Q: What is the target, and where does the binder sit?

A: The target is BamE, a subunit of the beta-barrel assembly machine, from an unclassified Janthinobacterium. The binder, an antibody Fv, sits on a surface of helices, loops and strands. All structures and outcomes here are model predictions, not experimental findings.

Q: The target sequence is: MQIKLVPTLIIATLLAGCSGAPSESEVRDALSREMTLQTPSFLQVDIPGVVAKIKVLGCSKADTSGYLCDIQGVEGQVSGMRFIKTDKGWSVARK

The starting design is: VH: QVQLVQSGGGVVQPRRSLRLSCAASGFTFSLLGMHWVRQAPGKGLEWVAVINYKKKDIYYADSVKGRFTVSRDNSKNTLYLQMNSLRAEDTSVYYCARLHLGFFPPEFLEPYFDTWGQGTLVTVSS VL: QPVLTQPPSASGSPGQRVTISCSGSSSNDVSLEVNWYQQLPGTAPKLLIYSNDERPSGVPDRFSGSKSGTSASLAISGLQSEDEAVYYCAAFGDPDNPRVVFGGGTKLTVL

Predicted complex (target, then binder):
């Protein structure tokens, strides 16, 4: 039994599996792009400031595709959002 | 708890000036534009002005353009309305208001005033 | 700038249902979402309905909103004496213009 070989392979597999989920910075980048697309221009919201203050509470593999992440808004509301990997990086999944 | 606390009203003669203040607490003031809305006695609500978070995109109602100046100090979480060349028709209760900071996909930032100050009466009379 | 037209007054007896209309001009000048504000005598306006039909936390479900075309409506069921107030509809008039347009207000009397 080579525990070191098994942990190394499992760690490499887990790192590859963990790299399958979006990182917190990748979630923030995806949210920044989506907010830029959807926010009416006249509101002129500080999107970088908002994104910097949200909290990514965790992501888990979604039943459908991609990852379901719990996002806490600036004023404490929590919403589940699904993220998928695209050619442009991570994006908020559309229904 | 989000709060907007106003000050600076009073009675003033025509063509004089007055400055209103609106102190914000319980939220990150620097994220959104802030609005002024007024209400003449016995009348409806009239939107007055907005200043965005960067202090550069400023819009006024035609009735006050050139006479009123909105500003903000993000380090003090305070919104201001400088009212110059006051007229009798400027007599109103002045409210500051903020847009909500909610976050809901795909309905990010739905624009509505979720918080209003208590109102400050300005009376312009000779 | 768009105009939002409301009846100047409405009335109802306790327990009844009353509706208050809010009509845009004949075009799509009132483009997006209609909000409703309640103003009790001597107080600041308070958000009542947002996004046409959504209730913020703390607003009783006897208040409801709807929108069809350029017309919006606020309904109050189970009318109570504390509902005596002025009700304003409001909208942002244009995606490129941060101006808010208010209706003229409807004074509701509870008989």
């Amino acid at each position: 039994m080579q525990i070191k070989l098994v942990p190394t392979l499992i760690i490499a597999t887990l790192l590859a599996g963990c790299s399958g989920a979006p990182s917190e910075s990748e979630v923030r980048d995806a949210l920044s792009r989506e907010m830029t697309l959807q926010t009416p221009s006249f509101l002129q919201v500080d999107i970088p400031g908002v994104v910097a203050k949200i909290k990514v509470l965790g992501c888990s593999k979604a039943d459908t595709s991609g990852y379901l992440c719990d996002i806490q808004g600036v004023e404490g509301q929590v919403s589940g959002m699904r993220f998928i990997k695209t050619d442009k990086g991570w994006s908020v999944a559309r229904k | 708890q989000v709060q907007l606390v106003q000050s600076g009203g009073g009675v003033v003669q025509p063509r004089r000036s007055l400055r209103l203040s609106c102190a914000a607490s319980g939220f990150t003031f620097s994220l959104l534009g802030m609005h002024w809305v007024r209400q003449a006695p016995g009348k409806g609500l009239e939107w007055v002005a907005v200043i965005n978070y960067k202090k550069k995109d400023i819009y006024y109602a035609d009735s006050v353009k050139g006479r009123f100046t909105v500003s903000r100090d993000n380090s003090k979480n305070t919104l201001y309305l400088q009212m110059n060349s006051l007229r009798a028709e400027d007599t109103s209760v002045y409210y500051c208001a903020r847009l909500h900071l909610g976050f809901f996909p795909p309905e990010f930032l739905e624009p509505y005033f979720d918080t209003w100050g208590q109102g400050t009466l300005v009376t312009v009379s000779s | 700038q768009p105009v939002l037209t409301q009846p100047p007054s409405a009335s109802g007896s306790p327990g009844q249902r009353v509706t208050i209309s809010c009509s845009g001009s004949s075009s799509n000048d009132v483009s997006l979402e209609v909000n409703w504000y309640q103003q009790l005598p001597g107080t600041a306006p308070k958000l009542l309905i947002y996004s046409n039909d959504e209730r913020p936390s703390g607003v009783p479900d006897r208040f409801s909103g709807s929108k069809s075309g350029t017309s919006a409506s606020l309904a109050i069921s189970g009318l109570q004496s504390e509902d005596e107030a002025v009700y304003y509809c409001a909208a942002f008039g244009d995606p490129d213009n941060p101006r808010v347009v208010f209706g003229g207000g409807t004074k509701l009397t509870v008989l």

How are residues named?

A: H: and L: mark the binder's heavy and light chains, and target residues have no prefix. Numbering runs sequentially along each chain, not by an antibody scheme. Each round is built on the running best and compared with it.

Q: What does round 1, H:G33->P + H:L101->F, do?

A: It is predicted to strengthen binding, and becomes the running best. In CDR-H1, the glycine has no stable contact, while proline lies against L43, Q44 and V45. In CDR-H3, the leucine only grazes E75, while phenylalanine reaches V45 and V50. Both cover hydrophobic surface, so either could be responsible.

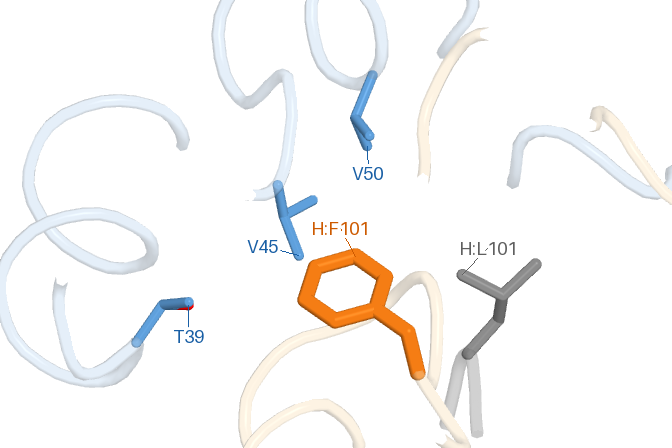
H:L101->F near T39, V45 and V50, with the old binder laid onto the new pose; old side chains are gray, new ones orange and target residues blue. The close-ups each come from a single predicted structure, whose polar contacts are dashed; some don't hold up in repeat predictions, and the text doesn't count them.

Q: Round 2 is H:Y53->F + H:F104->L. What happens?

A: Predicted binding is essentially unchanged, so neither swap is kept. Without its hydroxyl, the CDR-H2 ring still rests on Q44, V45 and D46, and its backbone hydrogen-bonds to Q44. H:104 trades S79 for I71, G73 and M81, with no evident net benefit.

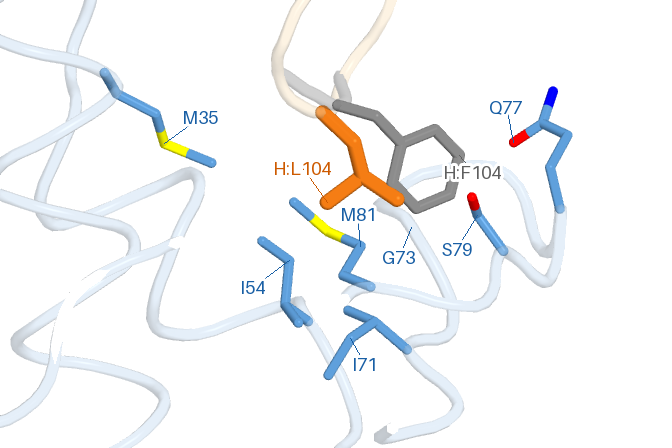
H:F104->L with nearby I71, G73, S79 and M81.

Q: And round 3, H:L31->Y + H:H100->F?

A: This pair is expected to enhance affinity, and is carried forward. Tyrosine keeps the backbone hydrogen bond to D46 and the packing on D46, G49 and V50, but leaves K53 and V74. H:F100 meets V74 and E75, where histidine had no lasting contact. The pose shifts, bringing H:V50 onto F42 and L43 and H:Y59 onto F42, so the gain may be spread widely.

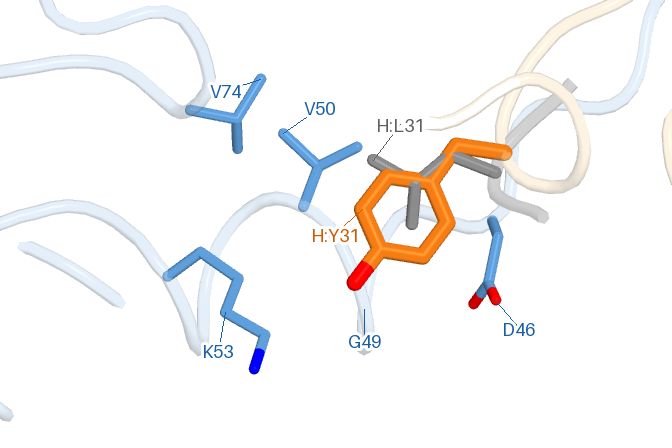
H:L31->Y beside D46, G49, V50, K53 and V74.

Q: How does round 4, H:Y31->A + H:Y53->W, fare?

A: Predicted binding is sharply reduced, and the running best stands. The two tyrosines flank D46. Alanine may cover too little, or tryptophan may crowd Q44 and V45, but the variant has no reliable pose to show which.

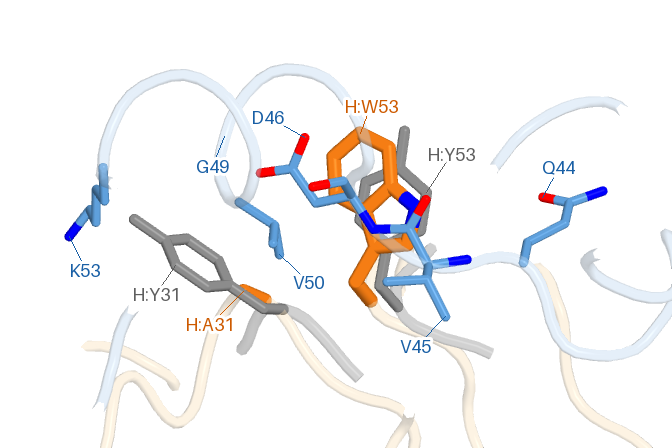
H:Y31->A + H:Y53->W near Q44, V45, D46 and V50.

Q: What about round 5, H:F27->H + H:P33->S?

A: It is predicted to weaken binding greatly, and is dropped. H:27 loses only a glancing touch on E75, but serine gives up the proline's packing on Q44 and V45. The binder shifts, and H:V50 leaves F42 and L43. Proline's rigid, nonpolar ring is plausibly the greater loss.

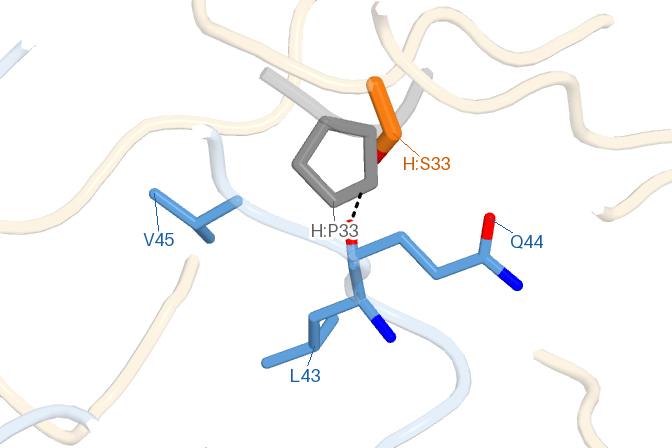
H:P33->S beside L43, Q44 and V45.

Q: Round 6 brings H:L99->R + H:F101->M. The result?

A: The swaps are predicted to diminish binding severely, and are set aside. Arginine still touches L43, but puts a charge beside a hydrophobic side chain. Methionine keeps V45 and gains L43, yet loses the ring's contacts with M35 and T39 as the pose moves.

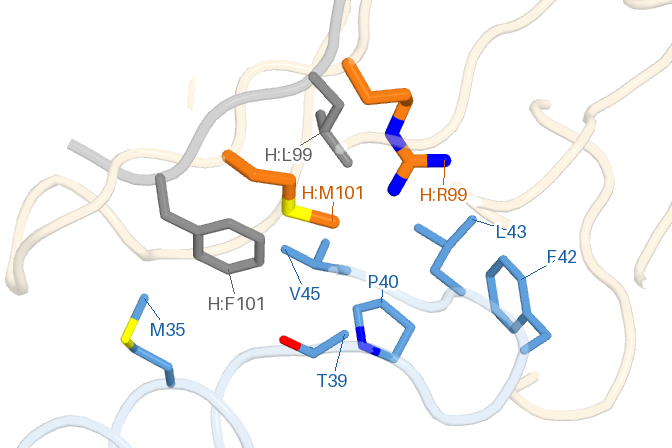
H:L99->R + H:F101->M near M35, T39, L43 and V45.

Q: What follows from round 7, H:Y59->P + H:F101->G + H:E107->L?

A: Predicted binding is much reduced, so nothing is kept. The swaps remove rings from F42 and from M35, T39 and V45, plus a glutamate lying against R94 and K95. No dependable pose emerges, leaving the cause uncertain.

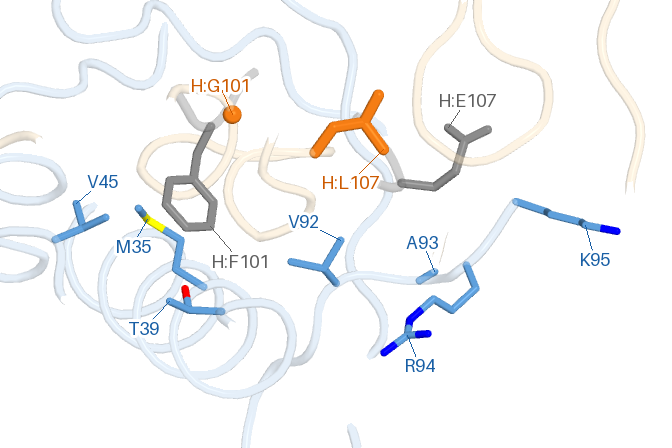
H:F101->G + H:E107->L near M35, V45, R94 and K95, with the variant laid onto the earlier design's pose.

Q: And round 8, H:F101->T + H:E107->Q + L:P98->F?

A: These are expected to reduce affinity heavily, and are discarded. Again the binder cannot be placed with confidence. Threonine may be too short to span M35 and V45, glutamine lacks the charge suited to R94 and K95, and phenylalanine in CDR-L3 might crowd F42.

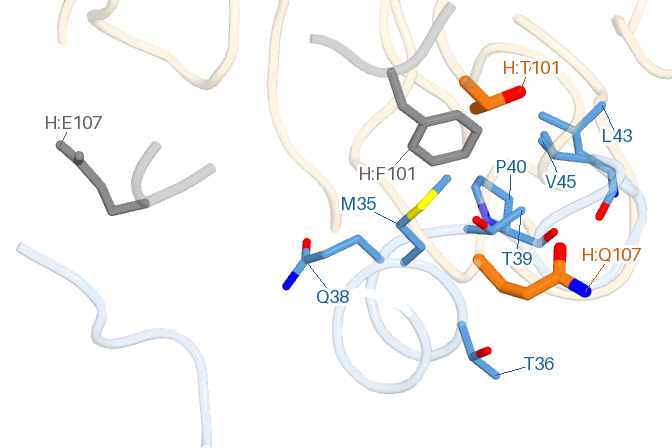
H:F101->T + H:E107->Q near M35, T39 and V45, with the variant laid onto the earlier design's pose.

Q: What does round 9, H:F103->Y + H:E107->R, give?

A: It is predicted to weaken binding markedly, and the running best stays. H:103 keeps G73 but exchanges I54, M81 and a backbone hydrogen bond to S79 for M35 and V50. Arginine loses touch with R94 and K95. Charge repulsion there, or a hydroxyl in nonpolar surroundings, could explain it.

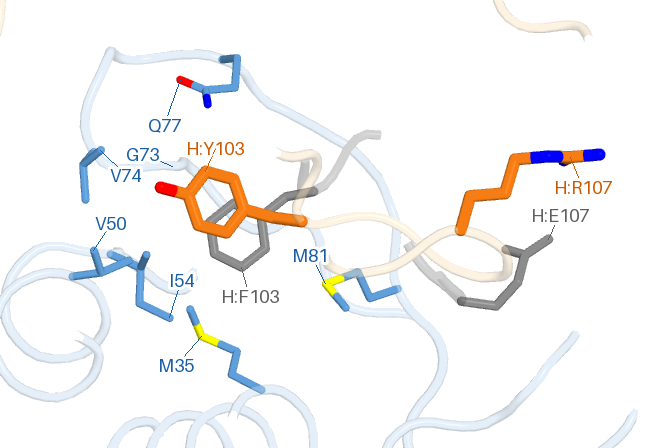
H:F103->Y + H:E107->R, with M35, V50, I54, G73 and M81.

Q: How about round 10, H:F104->S + H:E107->G?

A: Predicted binding is improved, making this the running best. Serine only brushes S79, where phenylalanine packed, and glycine leaves R94 and K95. Those losses don't explain the gain, but H:E110 now forms a salt bridge with R94. Smaller residues may let CDR-H3 rearrange.

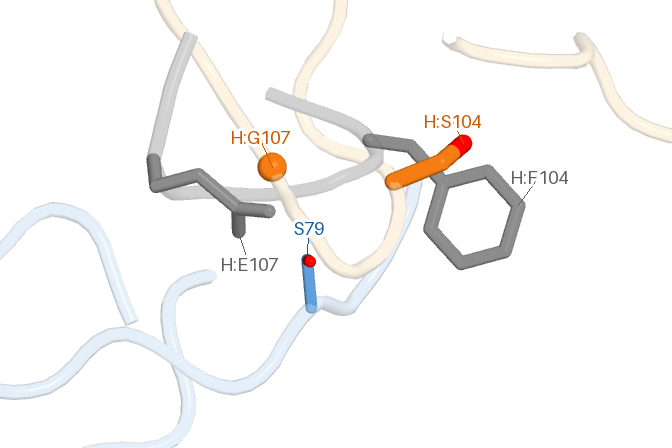
H:F104->S + H:E107->G near S79, with the old binder laid onto the new pose.

Q: Round 11 is H:K54->D + H:F108->D + H:P111->H. What happens?

A: The trio is predicted to boost binding, and is carried forward. H:108 goes from packing against R94 to forming a salt bridge with it. H:111 moves from P40 to T39 and L43, while H:54 loses a faint contact with Q44. In the shifted pose, H:N52 hydrogen-bonds to the backbone of S41 instead of F42. The charge pairing is a plausible contributor, though not isolated.

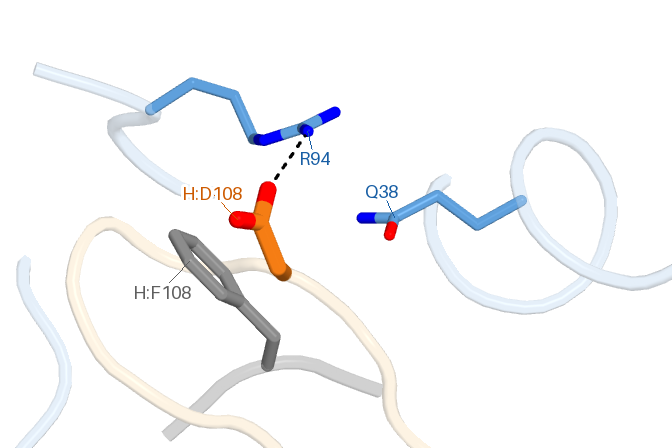
H:F108->D beside Q38 and R94.

Q: What of round 12, H:N52->S + H:P106->G?

A: Predicted binding is greatly reduced, and both are dropped. The shorter serine touches Q44 but loses the hydrogen bond to S41. Glycine gives up packing on R94, barely reaches G80 and may loosen the loop. The binder shifts, taking H:P33 off L43 and Q44 and H:Y59 off F42.

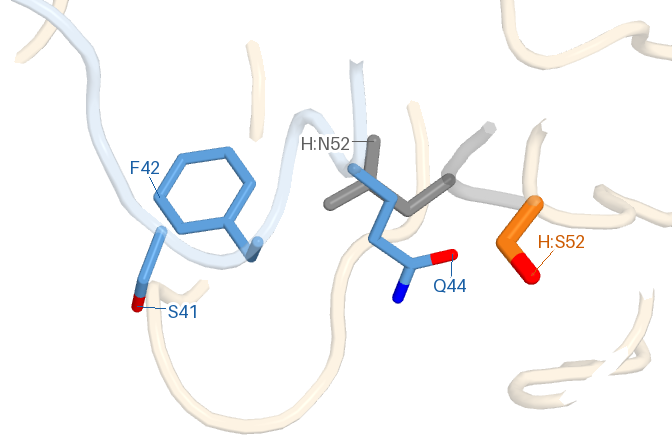
H:N52->S near S41, F42 and Q44.

Q: And round 13, H:Y53->H + L:P98->V?

A: They are expected to reduce affinity steeply, so neither stays. Histidine offers Q44, V45 and D46 a smaller, more polar ring, and valine changes the shape facing F42. Without a trustworthy pose, either remains a suspect.

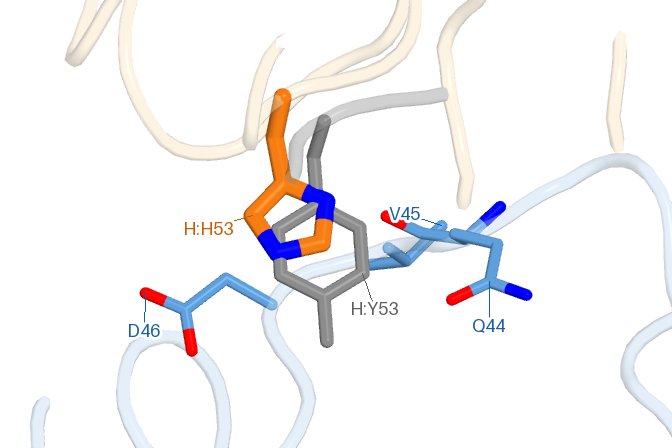
H:Y53->H beside Q44, V45 and D46.

Q: How does round 14, H:D57->W + H:L99->A, turn out?

A: It is predicted to diminish binding substantially, and is not kept. Tryptophan retains the aspartate's contact with S41 and adds F42, but alanine no longer reaches L43. H:F100 also leaves V74. Together with round 6, this suggests that H:99 suits a sizeable nonpolar side chain.

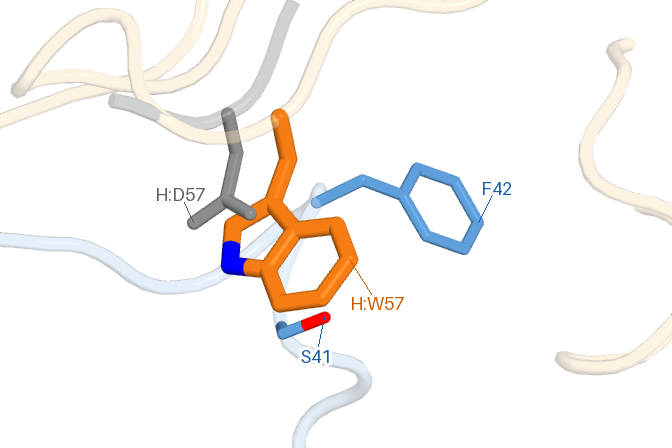
H:D57->W beside S41 and F42.

Q: What comes of round 15, H:F101->P + L:P95->D + L:P98->E?

A: Predicted binding is strongly reduced, leaving the running best in place. Where phenylalanine spans M35, V45, V50 and V74, proline touches only V45. L:95 trades packing on P40 for a hydrogen bond to the S41 backbone, and L:E98 sets a charge against F42. Lost hydrophobic coverage is a likely cause.

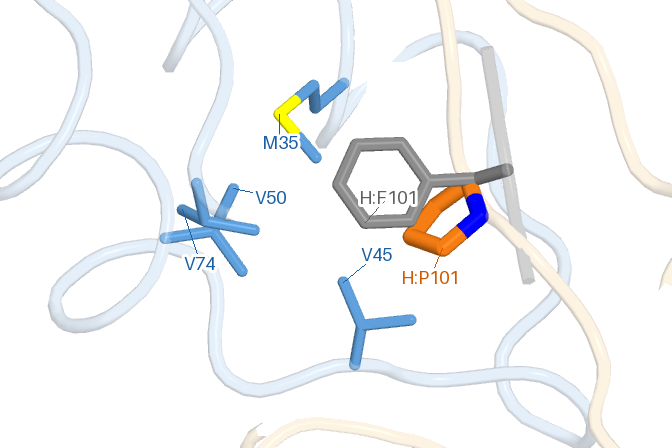
H:F101->P among M35, V45, V50 and V74.

Q: What about round 16, H:Y31->L + H:H111->V?

A: The pair is predicted to weaken binding, and is set aside. Leucine preserves the tyrosine's contacts and adds K53, whereas valine loses the histidine's hold on T39 and L43. That points toward H:111, though the swaps are not separated.

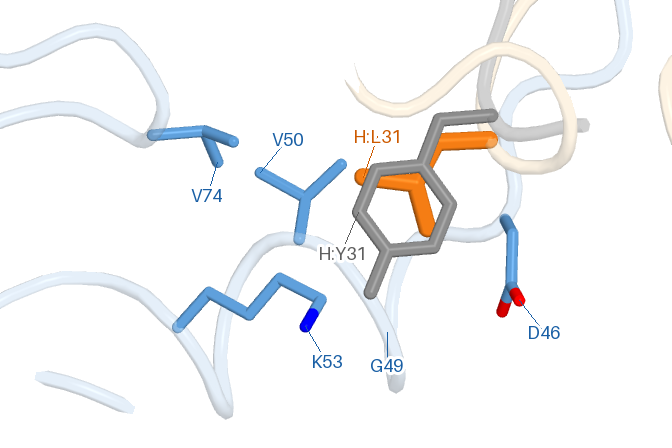
H:Y31->L near D46, G49, V50, K53 and V74.

Q: Round 17 is H:G107->L + H:L109->N. The outcome?

A: It is expected to reduce affinity considerably, and is dropped. Both original residues hydrogen-bond to Q38 through their backbones, and both bonds vanish. The new leucine finds E34 and M81, but asparagine abandons the packing on M35 and Q38. This turn probably needs its particular shape and a nonpolar anchor.

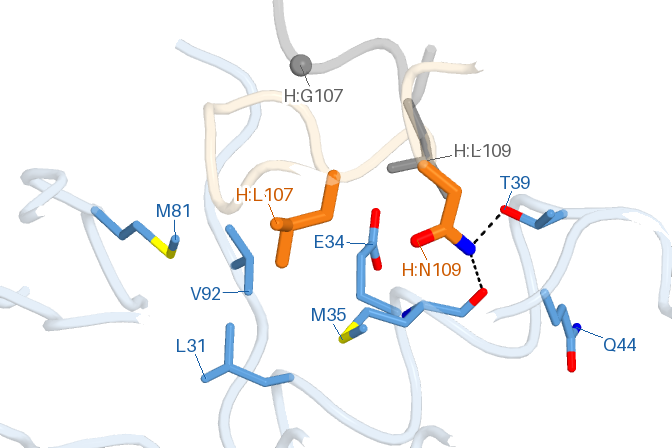
H:G107->L + H:L109->N near E34, M35 and M81, with the old binder laid onto the new pose.

Q: And round 18, H:P105->S + L:E33->A?

A: Predicted binding is about the same, and the running best remains. Neither position, in CDR-H3 or CDR-L1, holds a stable target contact before or after, which fits that tolerance.

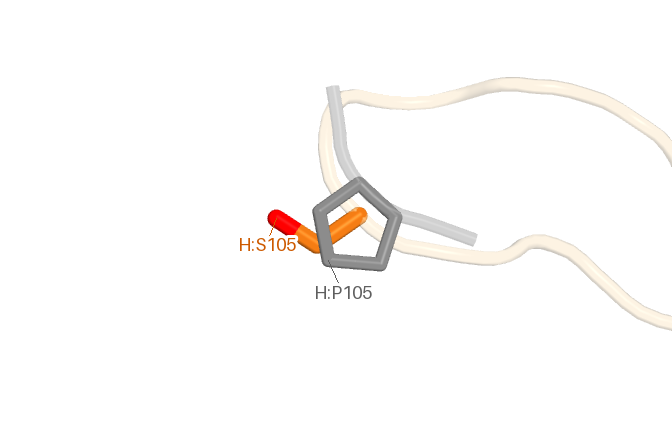
H:P105->S, with no target residue close enough to draw.

Q: Which design is best overall?

A: The round 11 design, which also carries the swaps from rounds 1, 3 and 10. Its predicted binding is greatly improved over the start, and its interface is modelled with confidence.

Its sequence is: VH: QVQLVQSGGGVVQPRRSLRLSCAASGFTFSYLPMHWVRQAPGKGLEWVAVINYDKKDIYYADSVKGRFTVSRDNSKNTLYLQMNSLRAEDTSVYYCARLFFGFSPPGDLEHYFDTWGQGTLVTVSS VL: QPVLTQPPSASGSPGQRVTISCSGSSSNDVSLEVNWYQQLPGTAPKLLIYSNDERPSGVPDRFSGSKSGTSASLAISGLQSEDEAVYYCAAFGDPDNPRVVFGGGTKLTVL

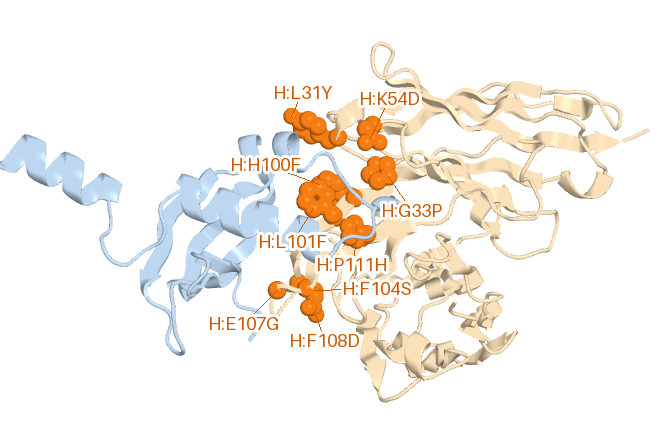
The final complex, with the target pale blue, the binder pale orange and side chains that differ from the start as orange spheres.

Q: What does this target want from a binder?

A: The predictions favor broad hydrophobic coverage, though grouped swaps leave each position's share uncertain. H:F101 spans M35, V45, V50 and V74, supported by H:F100 on V74 and by H:F103 and H:L109 on M35. The target's loop from P40 to D46 takes compact prolines at H:33, L:95 and L:98, leucine at H:99, histidine at H:111, and aromatic rings at H:53, H:59 and L:92. H:31 suits a large side chain over G49 and V50.

Around that core, they favor hydrogen bonds from H:N52 to S41 and from the backbone to Q38 and D46, with salt bridges from H:R98 to E75 and H:D108 to R94. Small residues at H:104 and H:107 do well together. They argue against replacing H:F101, shrinking the nonpolar anchors, putting charges against F42 or L43, or facing R94 and K95 with another positive charge.